Designing an antibody Fv against FecR

A binder for this site on FecR, an iron dicitrate transport regulator from Pseudomonadota, faces a mixed surface. Acidic and basic side chains lie among nonpolar ones, across helix, strand and loop. Covering the nonpolar groups also strips water from their polar neighbors, which then need new partners.

Target sequence: MEPWPADRQRQRLDDFVAELGRYRQGWLRCDPAVGHLRISGTFALGDSEQTLQALVDALPIRAQRRTRFWVTLTAA

Starting Fv: VH: QVHLEESGGGLVKPGGSLRLSCVASGFTFSSYDMSWIRQAPGKGLEWLSYISKDGSEISNADSMKGRFTISRDNARSSLYLQVHSLRVEDTAVYYCARDSLLSPFSALIFDHWGQGTLVTVSS VL: QSALTQPPSASGTPGQRVTISCSGSSSKSGIDSVHWYQQLPGTAPKLLIYSTYKRPSGVPDRFSGSRSGTSASLAISGLRSEDEADYYCAAFDDSVNGAVFGTGTKVTVL

Predicted complex (target, then binder):
């Protein structure tokens, strides 16, 4: 049973990324330079690539694949 | 146009060794991670081994258990699989596959495959 | 390590919609990102769907991917005789830092 979808209002990106990382394979990190950015909305944590794409679309950030399984969100 | 050409398969006795090769063309080989995947006759696909674009990172399926060694030569646009201690159950078509750049979030998405090279292990 | 589970076969008549499921146990919270491959008889596999939903260039939009709960699905709408092939799902397997394929589904066009 999935937890209730949480409405998020101005949650820090670094906190959200840590939470999202529990639902995906591999290592997901947030560059300290963008960790302060705030996100709002409702997110399905079980579909991490769709969620990551939504973040990249909404914020001035990009995803960098450091190794095949280590993704870092950095400034765009 | 992207092309991958495997070679080096053949008939070999149990306990024998082979070196499989894959020559790439139509793209910048050194920009892509690569994998080997096999398929036994009438069976499904089995991922074997991965190597990063600069060769610094390798991972292997448990079934390989150190018997297979992946390597690459970016100057020759070539991928290799050295196979040792072959067993009858290693009989399969061996494919090289290019790891896609289609996703910035995930690897091991094989967007191009060669036609395969057949390895037959029989006494 | 363990193959993803797919039905061994599926069938339909021309023009129908066929759906293939893909499920498996993960060391984490189920299947996250699933890719689909088509293997026509006697040929190498071809990437059909990646990242659960996306089509690479050249794949017709009658092929689509979805997920529900802990499983993923491939749908073929407007079924054609050339769709008769084996279909494999694939996902990341964190136990070996590698890929795992599904058991395969043979699609027959009646």

All structures and binding outcomes here were computed, and none was measured. Numbering runs sequentially along each chain. Binder residues are marked VH or VL, and unmarked residues belong to the target. Each variant was compared with the parent sequence, the best design up to that point.

At the start, CDR-H3 lay against a target helix and strand, with VH F105 touching L52 and A63. Serines from both chains hydrogen-bonded to E49, and CDR-L3 met Q25 and F69.

The binder with VH Y50->W was predicted to bind about as avidly as the parent sequence, which was retained. In CDR-H2, the tyrosine had rested on R68, whereas the tryptophan rested on F69. The larger ring apparently traded one partner for a comparable one.

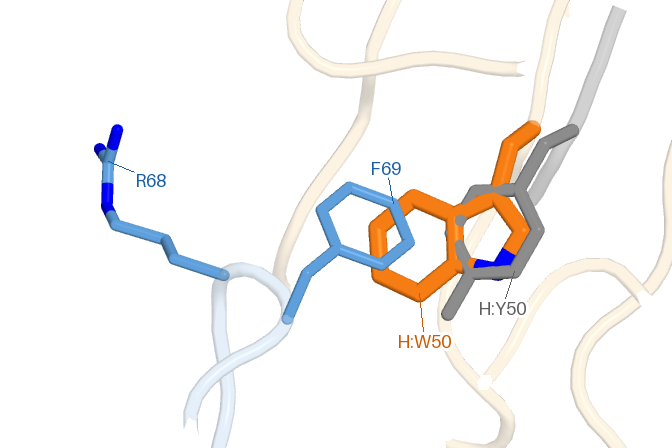
VH Y50->W near target R68 and F69, with the old side chain gray, the new one orange and target residues blue. Here and below, any dashes link polar atoms that lie close in one sampled model; the text counts only contacts that most of the models share.

The VL N97->D variant roughly kept its predicted affinity and was not adopted. Both residues at this CDR-L3 position touched F69 and made a backbone hydrogen bond to R68. The added charge found no salt bridge, which may explain its indifference.

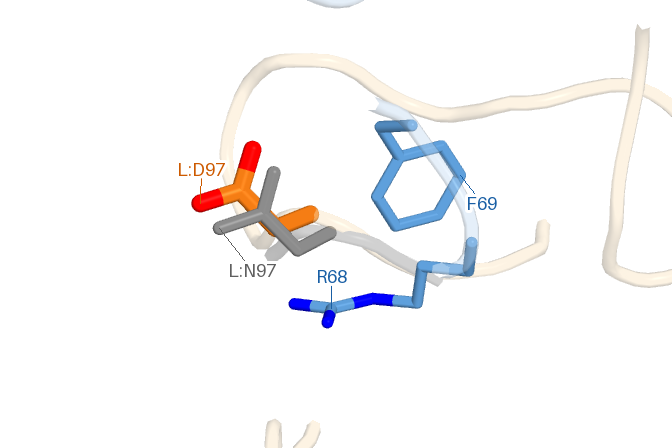
VL N97->D near target R68 and F69.

When the binder carried VH S100->I, its predicted affinity fell. This CDR-H3 serine had only grazed R65, and the variant could not be placed reliably on the target. A branched side chain may have disturbed the loop, but the contacts could not show this.

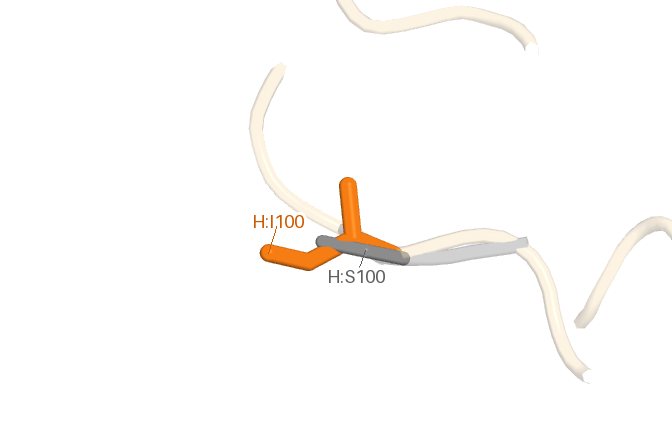
VH S100->I laid onto the parent's pose, with no target residue close enough to draw.

It seemed from the prediction that VL G30->V + VL D93->Y bound more strongly, and this variant became the parent sequence. Neither original residue had a steady contact. The valine in CDR-L1 now reached P3 and Y23, the tyrosine in CDR-L3 brushed Q25, and framework VL R67 gained a salt bridge with E2. Extra nonpolar contact plausibly helped, although neither mutation was tested alone.

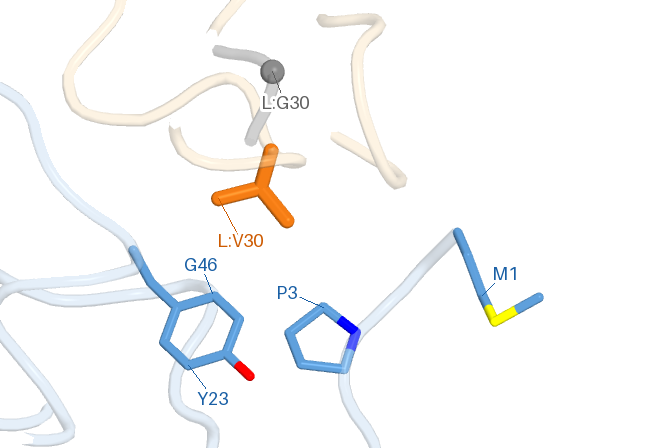
VL G30->V near target M1, P3, Y23 and G46.

The binder with VH S106->H was expected to bind far less avidly than the parent sequence. The CDR-H3 serine had hydrogen-bonded to E49 and, through backbone, to R65. The variant had no dependable pose, suggesting that an imidazole ring did not fit where the hydroxyl had.

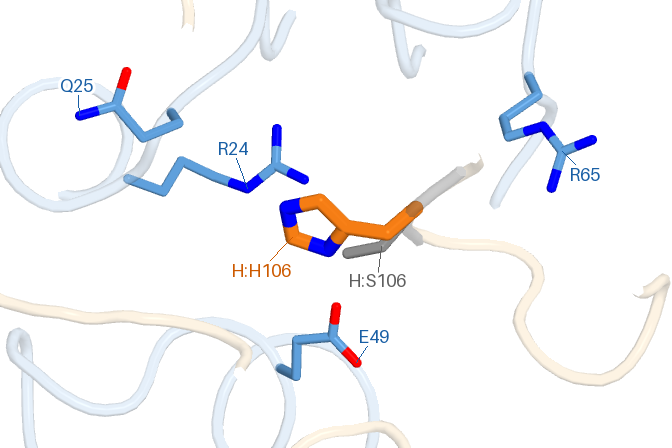
VH S106->H near target R24, Q25, E49 and R65.

The VH S100->R + VH S103->R variant lost much of its predicted affinity. VH S103 had also hydrogen-bonded to E49, while VH S100 lay at the edge of R65. Arginine can pair with glutamate, but no convincing complex emerged. Bulk or repulsion from R65 could have been responsible, through either mutation.

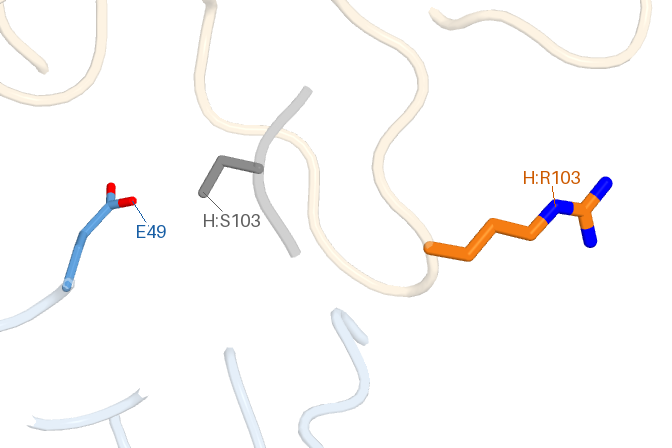
VH S103->R laid onto the parent's pose near target E49.

With VL Y53->K, computed affinity fell. The CDR-L2 tyrosine had hydrogen-bonded to D47 and lain against D47 and Q50. Lysine made a salt bridge with D47 but lost that packing, and CDR-L1 lost hydrogen bonds to G21, R24 and Q25. An ion pair competing with water was probably poor compensation.

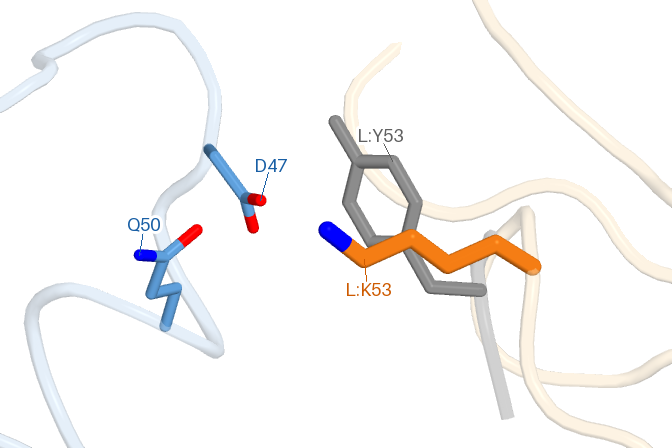
VL Y53->K near target D47 and Q50.

The VL D94->N variant appeared in the model to bind more strongly and became the parent sequence. Asparagine kept the aspartate's contacts with Q25 and the G26 backbone and added packing on W27. A neutral amide is cheaper to bury than a carboxylate, which may have let CDR-L3 settle against this target loop. Elsewhere, VH Y50 and VH S59 shifted from R68 to F69, and VH D33 paired with R65.

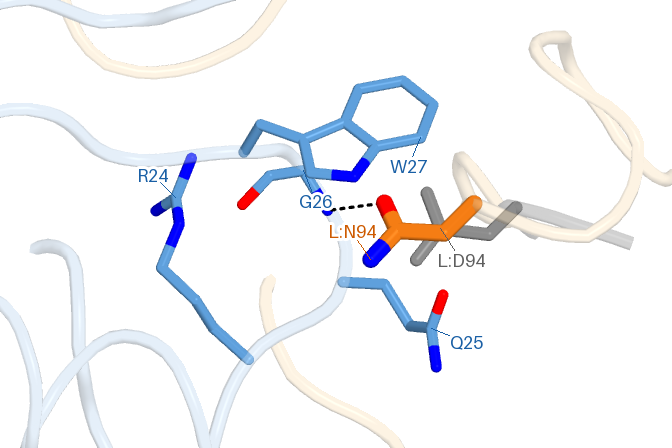
VL D94->N near target R24, Q25, G26 and W27.

The binder with VH Y50->F + VL Y53->R was predicted to bind far less avidly. Phenylalanine preserved the contact with F69. Arginine, like lysine before it, replaced the tyrosine's hydrogen bond and packing with a salt bridge to D47, and VL R67 lost its own bridge to that residue. The resemblance cast suspicion on the arginine without clearing the phenylalanine.

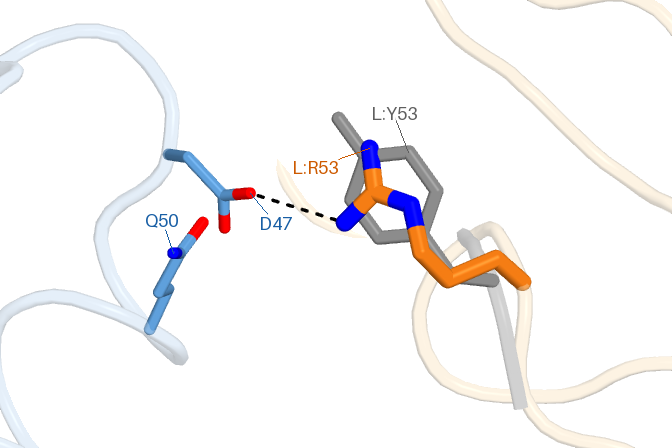
VL Y53->R near target D47 and Q50.

The VH P104->I variant gained predicted affinity and was carried forward as the parent sequence. The CDR-H3 proline had only skimmed A63, Q64, R65 and V71, whereas isoleucine sat firmly on A63 and Q64. VH S103 gained a backbone hydrogen bond to R65. Closer fit against the strand apparently outweighed the loss of salt bridges from VH D33 and VH D99 to R65.

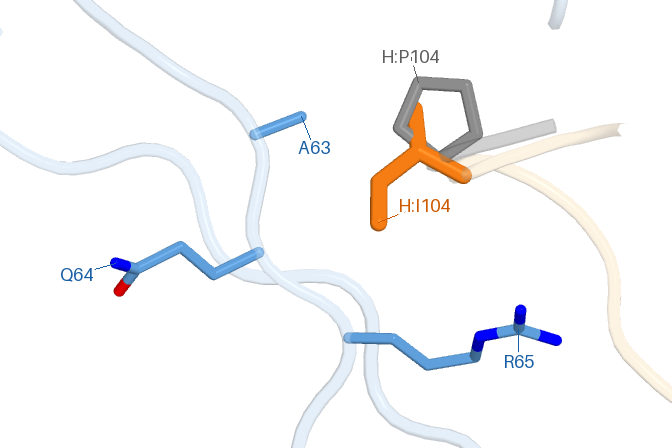
VH P104->I near target A63, Q64 and R65.

When the binder carried VL N94->S, its expected affinity dropped sharply. Serine still hydrogen-bonded to Q25 and G26 but no longer packed on Q25 or W27, and VL F92 also lost W27. Neutrality alone was therefore insufficient, and the amide's size probably mattered too.

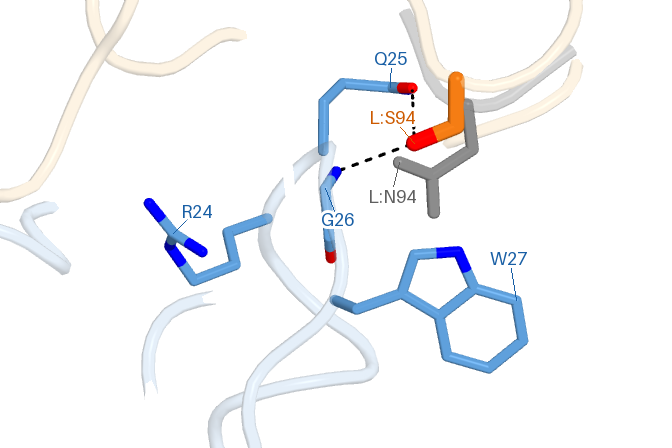
VL N94->S near target R24, Q25, G26 and W27.

It seemed from the model that VH S106->T + VL F92->E bound far less strongly. Threonine retained the serine's bonds to E49 and R65. In CDR-L3, glutamate exchanged the phenylalanine's packing on G26, W27 and F69 for a salt bridge with R68, and VH Y50 and VH A107 also left F69. Breaking up this aromatic cluster was the likelier cause, though the threonine's share was unknown.

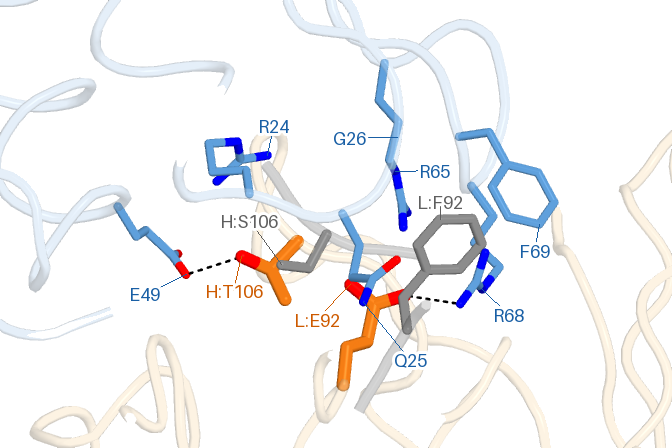
VH S106->T + VL F92->E near target R24, Q25, G26, E49, R65, R68 and F69.

The binder with VH Y50->M + VH I104->Q was expected to bind less avidly. Methionine stayed on F69, but glutamine made only glancing contact with Q53, A63, R65 and V71, giving up the isoleucine's hold on A63 and Q64. New salt bridges to R65 and R68 did not compensate. This fitted a preference for nonpolar bulk at VH 104 without isolating it.

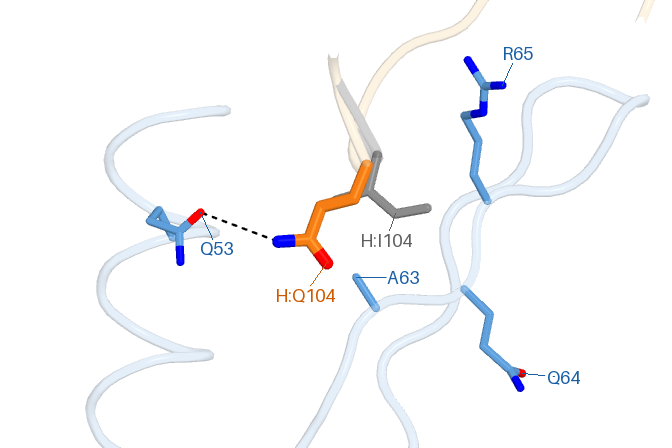
VH I104->Q near target Q53, A63, Q64 and R65.

The VH F105->L + VL S27->E variant suffered a large loss of predicted affinity and could not be positioned with confidence. The phenylalanine had lain among E49, L52, Q53 and A63, while the CDR-L1 serine had scarcely reached M1. Removing the central ring seemed the greater disturbance, but the new charge could have contributed.

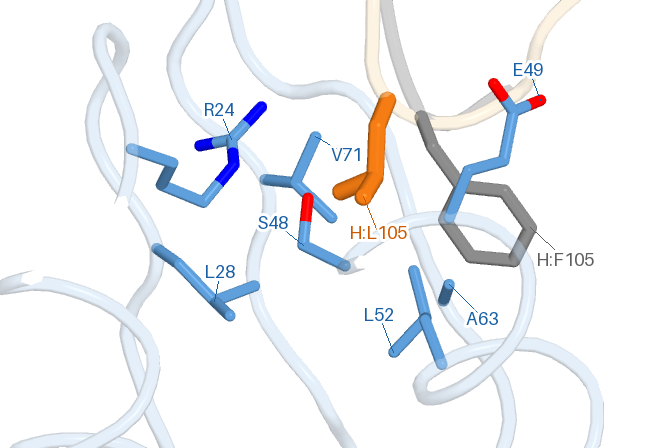
VH F105->L near target R24, L28, S48, E49, L52, A63 and V71.

With VH F105->I alone, computed affinity fell steeply. Isoleucine kept the backbone hydrogen bond to R24 and touched R24, S48, E49, L52 and V71, but lost Q53 and A63. VH S106 also lost its bond to E49. The pocket appeared to need the ring's shape as well as its hydrophobicity.

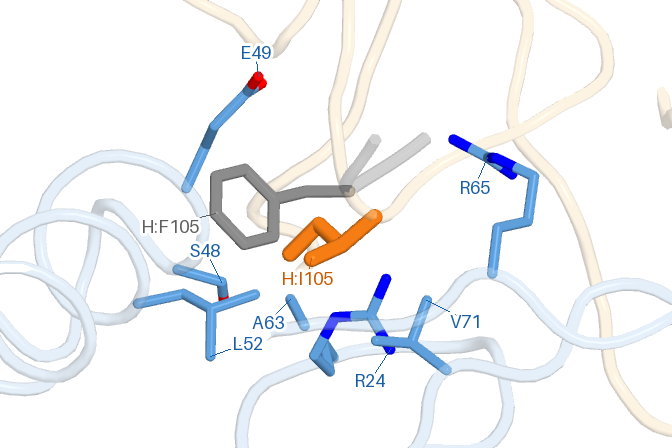
VH F105->I near target R24, S48, E49, L52, A63, R65 and V71.

The VL S95->M variant appeared in the prediction to bind far less strongly. The CDR-L3 serine had just brushed Q25, and methionine found no steady partner. Packing on P3 and D47 was lost elsewhere, but the local contacts did not explain so large an effect.

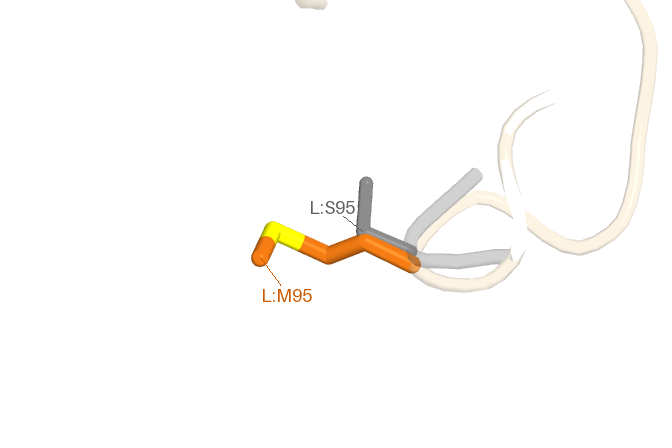
VL S95->M, with no target residue close enough to draw.

The binder with VH S100->Y was predicted to bind far less avidly. Tyrosine lacked even the serine's light touch on R65, while VH I104 lost Q64 and VH A107 lost R65. As with isoleucine here, a larger residue may have distorted CDR-H3.

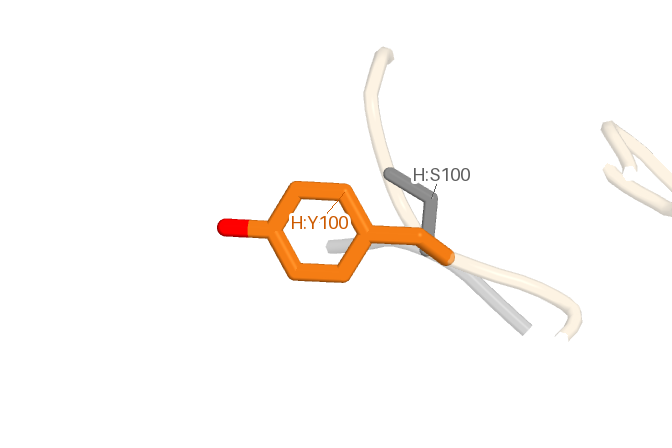
VH S100->Y, with no target residue close enough to draw.

The VH E57->R + VL S27->A variant lost predicted affinity heavily. In CDR-H2, the glutamate had rested on T67, whereas arginine lay against the like-charged R68. Alanine lost the faint contact with M1, and CDR-H3 again loosened from Q64 and R65. Repulsion was a plausible cause, though the mutations were not separated.

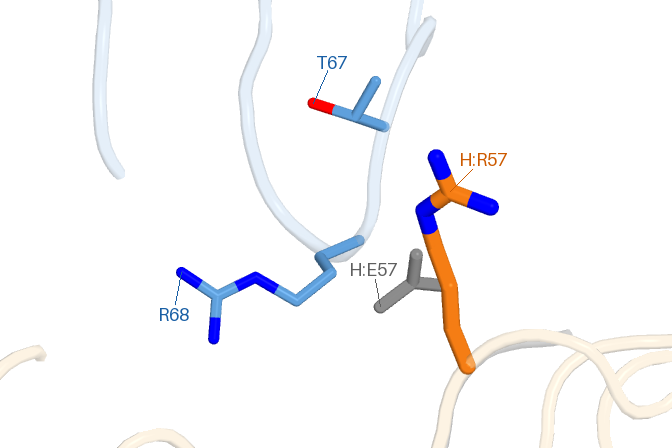
VH E57->R near target T67 and R68.

The best design overall carried VH P104->I + VL G30->V + VL D93->Y + VL D94->N. It was predicted to bind far better than the starting Fv, with moderate confidence in the modelled interface.

Final Fv: VH: QVHLEESGGGLVKPGGSLRLSCVASGFTFSSYDMSWIRQAPGKGLEWLSYISKDGSEISNADSMKGRFTISRDNARSSLYLQVHSLRVEDTAVYYCARDSLLSIFSALIFDHWGQGTLVTVSS VL: QSALTQPPSASGTPGQRVTISCSGSSSKSVIDSVHWYQQLPGTAPKLLIYSTYKRPSGVPDRFSGSRSGTSASLAISGLRSEDEADYYCAAFYNSVNGAVFGTGTKVTVL

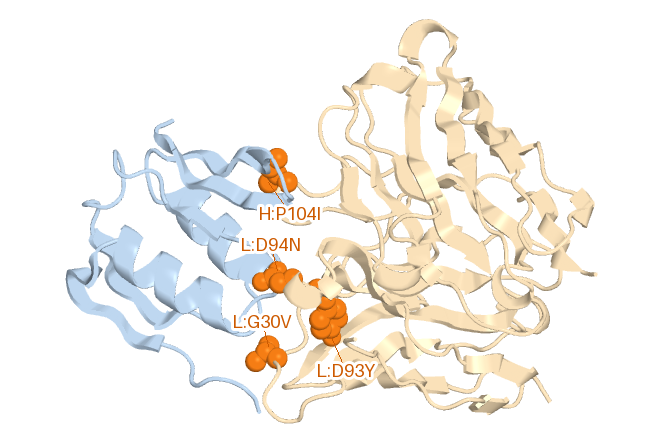
The final complex, with the target pale blue, the binder pale orange and side chains that differ from the start as orange spheres.

For this target, the predictions favored a CDR-H3 with phenylalanine at VH 105 against L52 and A63, isoleucine at VH 104 on the strand, and small hydroxyl residues at VH 103 and VH 106 facing E49. They favored aromatic packing from VL F92 on W27 and F69, a neutral amide at VL 94, and tyrosine at VL 53 beside D47. VL V30 and VL Y93 were favored as a pair, while VH 50 tolerated tryptophan and VL 97 aspartate. The predictions disfavored enlarging VH S100, placing methionine at VL 95, and trading a well-packed ring for a salt bridge.